Mutating a nanobody against a Pseudonocardiaceae polyketide cyclase/dehydrase/lipid transport protein

The target, which may be one domain of the full protein, had this sequence: MIGISSRVDDVVSFYRALEESDRPRAYFEFVDVEGWVDEGARALYETVEHEGELIAIRQIELPSAGGVHRYSWRRMEDAFGGLTDEPIDPHEDPVKPIPREAFVEVWNSLPHEV

The starting nanobody (VHH) had this sequence: QLQLVESGGGLVQAGGSLRLSCTASGSTGNMGWFRQGPGKEREFVAYIRRILGSGYYADSVKGRFTISRDNAKNTLYLQMNSLKSEDTAVYYCAAGLGAGGRTPRVWGKGTRVTVSS

Predicted starting complex, target first:
Amino acid sequence: MIGISSRVDDVVSFYRALEESDRPRAYFEFVDVEGWVDEGARALYETVEHEGELIAIRQIELPSAGGVHRYSWRRMEDAFGGLTDEPIDPHEDPVKPIPREAFVEVWNSLPHEV
Amino acid sequence: QLQLVESGGGLVQAGGSLRLSCTASGSTGNMGWFRQGPGKEREFVAYIRRILGSGYYADSVKGRFTISRDNAKNTLYLQMNSLKSEDTAVYYCAAGLGAGGRTPRVWGKGTRVTVSS
Repeated sequence: MIGISSRVDDVVSFYRALEESDRPRAYFEFVDVEGWVDEGARALYETVEHEGELIAIRQIELPSAGGVHRYSWRRMEDAFGGLTDEPIDPHEDPVKPIPREAFVEVWNSLPHEV
Repeated sequence: QLQLVESGGGLVQAGGSLRLSCTASGSTGNMGWFRQGPGKEREFVAYIRRILGSGYYADSVKGRFTISRDNAKNTLYLQMNSLKSEDTAVYYCAAGLGAGGRTPRVWGKGTRVTVSS
């Protein structure tokens, strides 16, 4: 879980430090079978274990209507959404593990973010 | 077991305002509001992250509704201004929204808002 500090600079520094670390990564895809917000949307997560929790350090949102939103400490939010600060729990969340290459291919596949 | 209790619903004239509250029985991560109007499916209204407190809104409510939270009180708020008849719905508090606000794990039982002309 992210610290209690409400200062934006402290939060950005926290995520940056995790991204710059050598800690092992695990990757997940969100599978939205219920469609509460956006049926057919996908999300991909790069996580790092921190104090017993899987913390998302990069996130890709693929709305069903098209488009790509990428979040990290460099861009933690936009008008669409933002990097989740809720730990990923593969036992309770509707996510499945994916290989690193699956995440990286999508992360790098577009020439720029708008 | 985490429980959510909404309050603040009622009857209001179009153009009016209401403030909804949702008290959680314990600490939680992302929280949000959903609503279900007459004859409609439940739809997303807004969510807010615990730490980075920017709100995210459905297009139909942007500029009129403001989501906020008080983490010390485990309370989520929805300020609804410039209400329209299409805002008539049961409003549900939700928590444990994981995956960018998509997958509510816990729901409140809802509070009714009726907007009359």

The site combined an aromatic and aliphatic patch (target F30, W36 and V37) with an acidic loop running from target M76 to E86, which offered both carboxylates and exposed backbone. Binder residues 30 and 49 to 56 lay along that loop, while the binder loop around 99 to 105 covered the patch. Numbering is sequential along each chain and follows no antibody scheme. All structures and binding changes here were computed, and none was measured.

The first design carried R to N at position 49, and the predicted strength of binding persisted. Arginine had formed a salt bridge with target E77 and hydrogen bonds to the backbone of M76 and L83. Asparagine kept only the L83 bond, but binder R50 gained a salt bridge to target D85, which may have compensated. The starting nanobody remained the parent sequence.

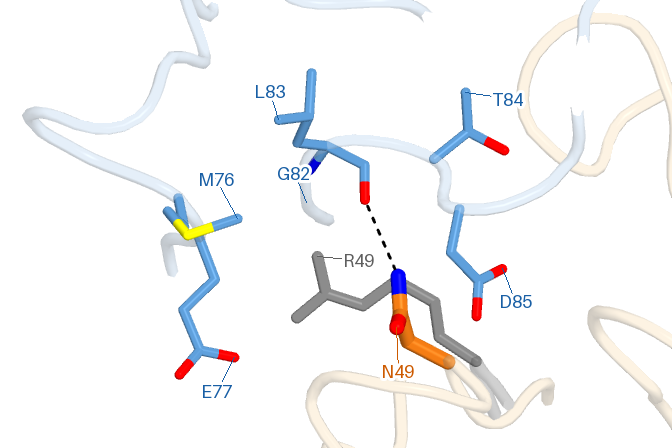
R to N at position 49, with the old side chain gray, the new one orange, and target residues including M76, E77 and L83 blue. The close-ups each come from a single predicted structure, whose polar contacts are dashed; the description keeps to bonds found in a majority of the models.

With L to M at position 52, the modelled complex was about as tight as the parent's. Leucine had rested against target M76, whereas methionine reached V11 in a helix. One hydrophobic contact apparently paid for the other, and leucine stayed.

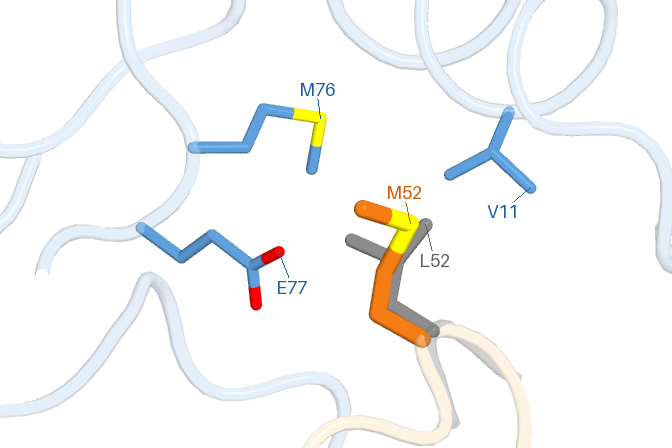
L to M at position 52, with target V11, M76 and E77.

The design with R to E at position 102 was predicted to be a weaker binder and was dropped. Arginine had lain against target F30 and V37 and paired with E61, while the mutant could not be placed reliably. The charge reversal probably turned attraction to E61 into repulsion.

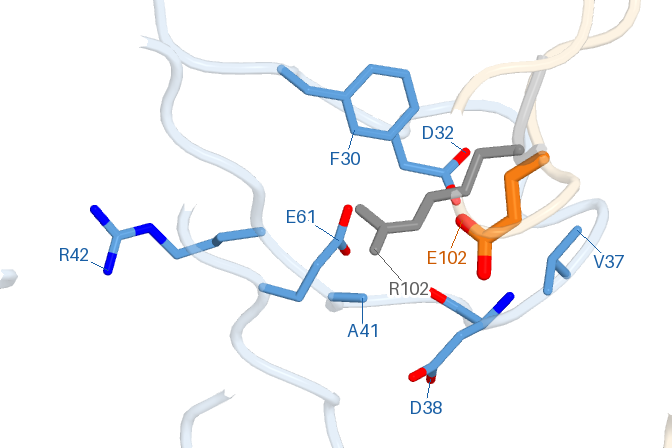
R to E at position 102, laid onto the earlier pose, with target F30, V37 and E61.

For I to Y at position 51 with S to G at position 54, predicted binding grew greatly. Tyrosine kept the contact with target I2 and the main-chain hydrogen bond to D85, and traded packing on V11 for packing on D85. Glycine gave up serine's hydrogen bond to target E77. Between them, binder L52 gained contacts with target Y15 and D85, including a main-chain hydrogen bond to the latter. The loop may have seated better, though neither mutation could be credited alone. This became the parent sequence.

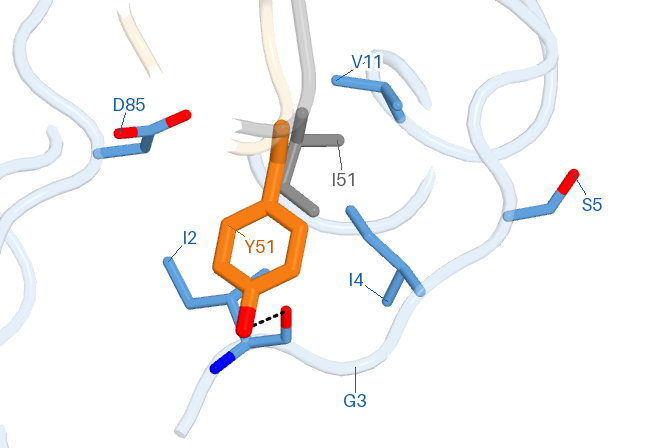
I to Y at position 51, with target I2, V11 and D85.

The complex with R to N at position 49 and G to Q at position 101 was predicted to be looser, so the parent stood. N49 again lacked the bonds to target M76 and E77, and Q101 only grazed V37. Binder L52 also lost target V11, Y15 and its hydrogen bond to D85. Either glutamine was costly or R49 mattered more in this background.

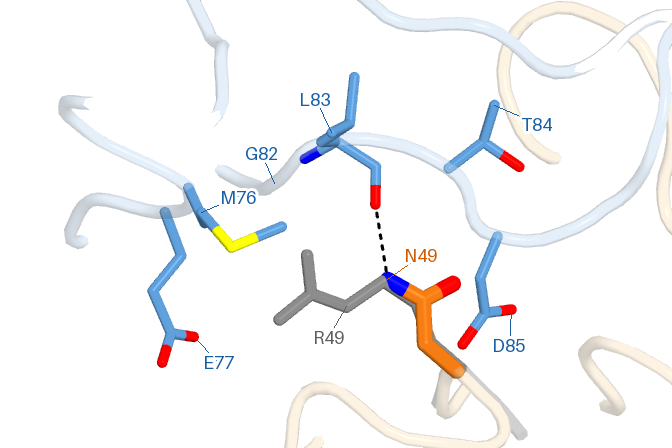
R to N at position 49, with target M76, E77, L83 and D85.

Combining A to Q at position 99 with P to M at position 104 gave a much poorer predicted binder, which was discarded. The A99 backbone had bonded to target Y45, and P104 had sat against W36. No dependable pose emerged, perhaps because the longer side chains did not fit.

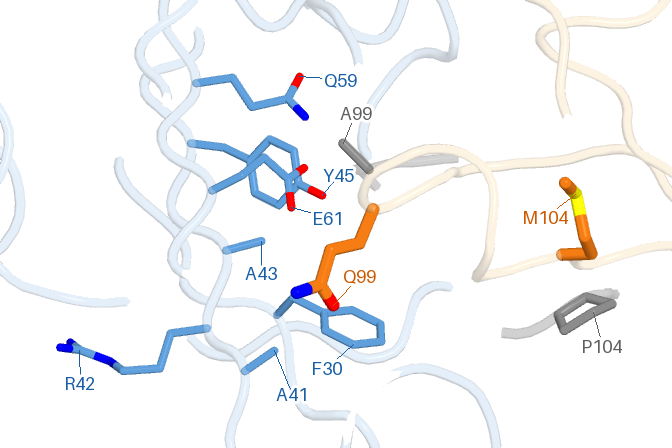
A to Q at position 99 and P to M at position 104, with target F30, Y45 and E61.

For N to Q at position 30, computed binding strengthened. Glutamine preserved the hydrogen bonds to target T84 and E86, packed against both, and added a bond to the D85 backbone. Binder Y51 also picked up target I4. The extra methylene plausibly let the amide reach further along the acidic loop, and the mutation entered the parent sequence.

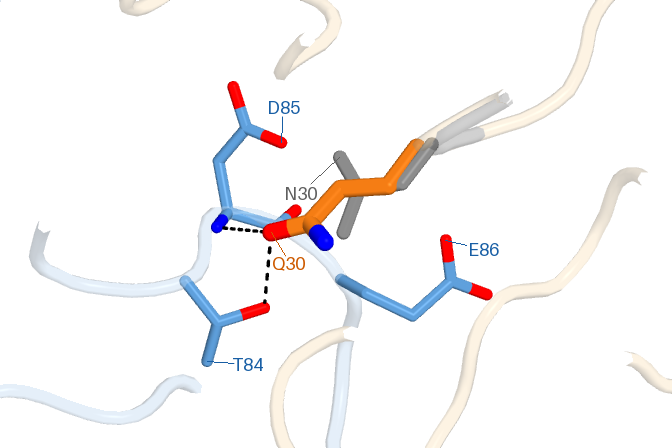
N to Q at position 30, with target T84, D85 and E86.

With P to L at position 104, the complex was expected to be far looser, and proline stayed. Its ring had touched target W36, and the leucine design had no trustworthy placement. Since leucine is also hydrophobic, bulk or altered loop geometry was the likelier problem.

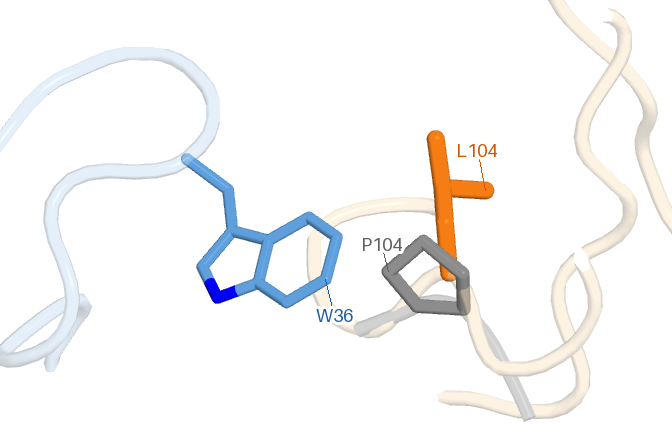
P to L at position 104, with target W36.

The design with R to Y at both positions 49 and 102 behaved as a severely compromised binder in the model and was set aside. Y49 bonded to the target G82 backbone but lost the links to M76, L83 and E77. Y102 spread over target F30, D32, V37 and A41 without the E61 salt bridge. Aromatic packing seemed a poor substitute for positive charge on this acidic surface.

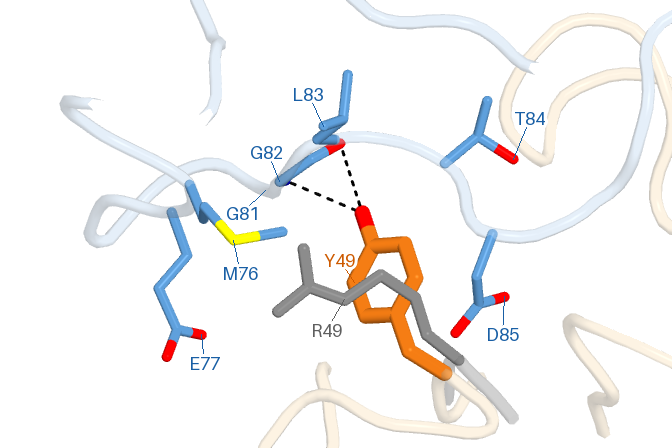
R to Y at position 49, with target E77, G82, T84 and D85.

For L to Y at position 52 with G to D at position 100, predicted binding shrank sharply, and neither was kept. Y52 lost target Y15 and the hydrogen bond to D85. It bonded instead to the L83 backbone, while binder R49 let go of both L83 and M76. D100 brought a carboxylate close to target E61. Crowding, repulsion or both could have been responsible.

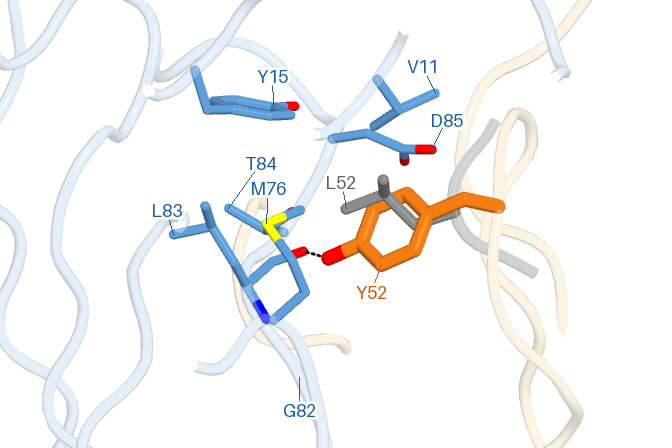
L to Y at position 52, with target V11, Y15, L83 and D85.

The complex bearing L to R at position 52 and Y to N at position 56 was computed to be much looser, leaving the parent unchanged. L52 had nestled among target V11, Y15, M76 and L83, while Y56 had bonded to E77 and covered F80 and G81. The mutant's pose was uncertain, but a charge in hydrophobic surroundings and a missing aromatic ring were both plausible costs.

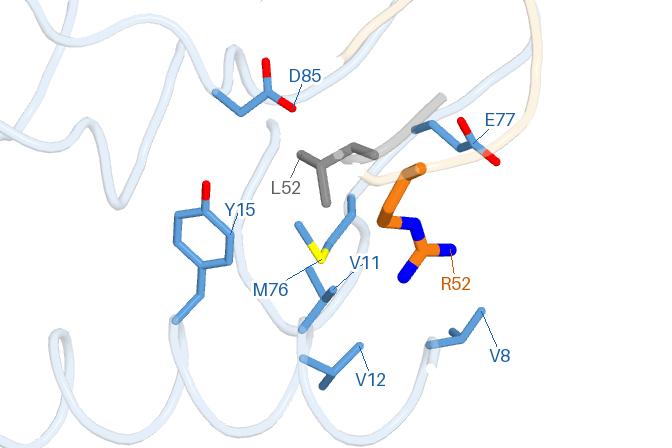
L to R at position 52, with target V11, Y15 and M76.

Pairing P to A at position 104 with R to K at position 105 produced an improved binder in the prediction, and it became the parent sequence. Alanine lost proline's contact with target W36, and lysine kept the salt bridge to D93 but not to E86. Elsewhere, binder Y47 gained packing on target G81 and a bond to the G82 backbone, while framework contacts around W36 and V37 rearranged. The local losses did not explain the gain, which may have been indirect.

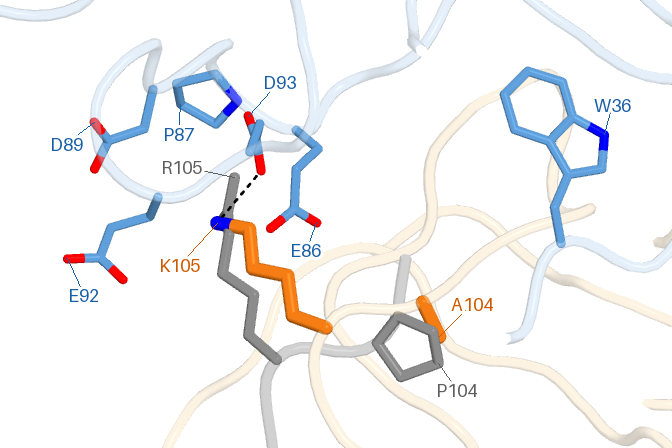
P to A at position 104 and R to K at position 105, with target W36, E86 and D93.

For Q to N at position 30 with T to F at position 103, modelled binding fell steeply, and the pair was dropped. The shorter amide lost its packing on target T84 and E86 and its bond to the D85 backbone. Threonine had lain against target F30 and W36, whereas phenylalanine met P94 instead, perhaps being too large for the original spot.

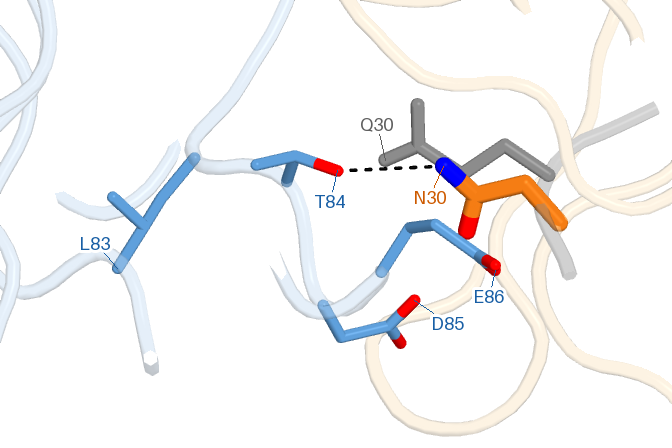
Q to N at position 30, with target T84, D85 and E86.

With R to W at position 49 and T to N at position 103, the predicted complex was far looser, and the parent was retained. No reliable pose was found. Tryptophan could not have reproduced the salt bridge to target E77, and asparagine was presumably less suited than threonine to F30 and W36.

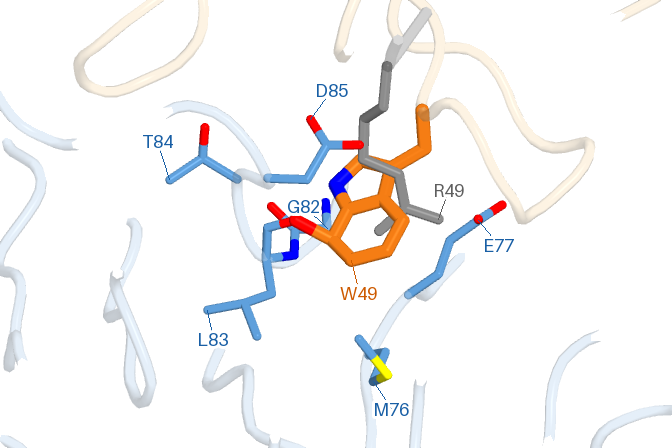
R to W at position 49, with target M76, E77 and L83.

On its own, Q to N at position 30 gave a weaker predicted binder, so glutamine stayed. The packing on target T84 and E86 and the bond to the D85 backbone vanished again, as did binder R50's bond to D85. The penalty was smaller than when F103 accompanied it, suggesting that phenylalanine had done harm too.

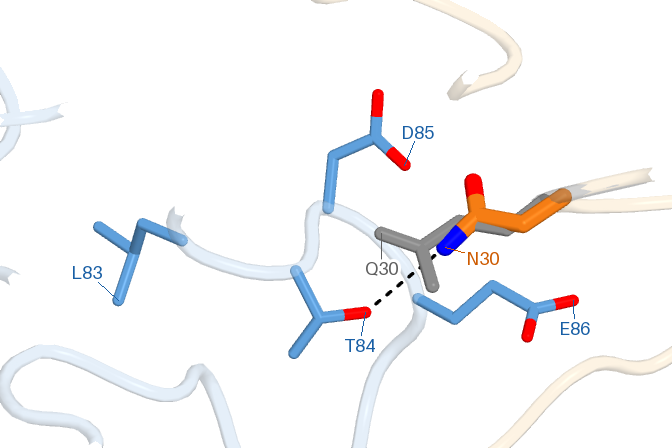
Q to N at position 30, with target L83 through E86.

For Y to N at position 47 with Y to I at position 51, expected binding dropped greatly, and both tyrosines were retained. N47 no longer reached target G81 and G82, and binder Q30 lost its packing on T84. I51 kept the main-chain bond to target D85. The contacts pointed toward position 47, but the mutations were not separated.

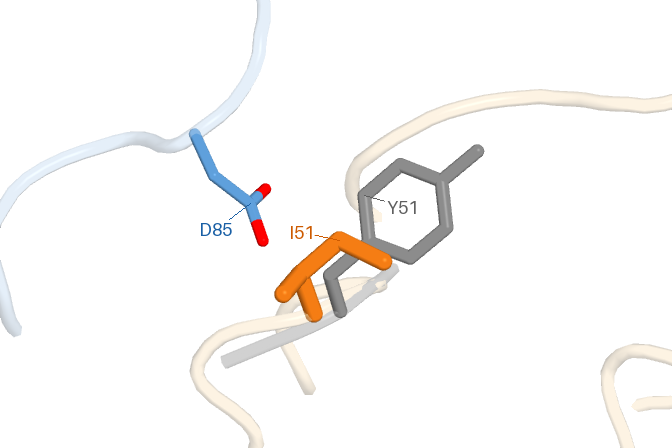
Y to I at position 51, with target D85.

The complex with L to D at position 52 and A to G at position 99 was modelled as looser and was not carried forward. Aspartate lost leucine's hold on target V11, Y15 and D85, as might be expected of an acid beside hydrophobic and acidic neighbours. Glycine exchanged target F30, W36 and Y45 for a main-chain bond to E61. The binder shifted, with its Q30 moving from target T84 to G82.

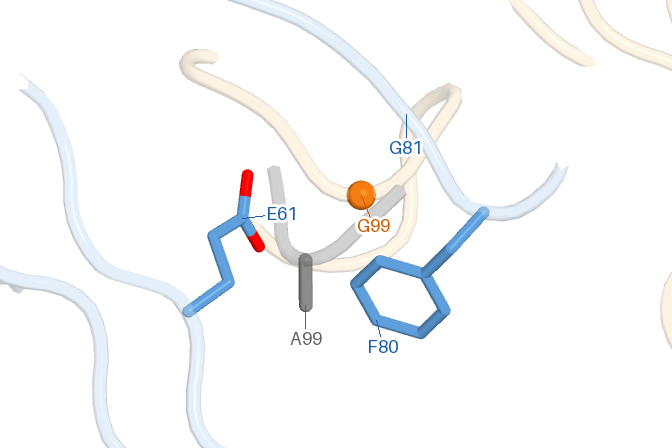
A to G at position 99, with the old binder laid onto the new pose beside target E61, F80 and G81.

The best design carried Q30, Y51, G54, A104 and K105. It had a confidently modelled interface and was predicted to bind far better than the start. Its sequence was: QLQLVESGGGLVQAGGSLRLSCTASGSTGQMGWFRQGPGKEREFVAYIRRYLGGGYYADSVKGRFTISRDNAKNTLYLQMNSLKSEDTAVYYCAAGLGAGGRTAKVWGKGTRVTVSS

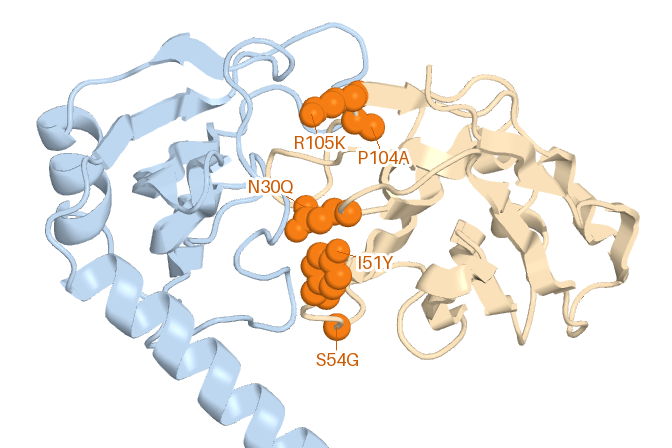
The final complex, with the target pale blue, the binder pale orange, and side chains that differ from the start as orange spheres.

Overall, the predictions favored a binder that hydrogen-bonded along the target's acidic loop while covering the hydrophobic surfaces beside it. On the binder, that meant glutamine at 30, tyrosines at 47 and 56, and arginine at 49, although asparagine there was tolerated in the starting background. Position 52 suited leucine or, early on, methionine. Y51 with G54, and A104 with K105, were supported only as pairs. Near target F30, W36 and V37, the predictions favored compact binder residues at 99, 100, 103 and 104. They also favored keeping arginine at 102, which ended up against target V37, D38 and F80, while the positive charge at 105 paired with D93. They disfavored an acid at 102, a shorter amide at 30 and bulk at 104. Less certainly, since the evidence came from paired mutations, they also disfavored aromatics at 49 or 103, an acid at 100, and charged or aromatic residues at 52.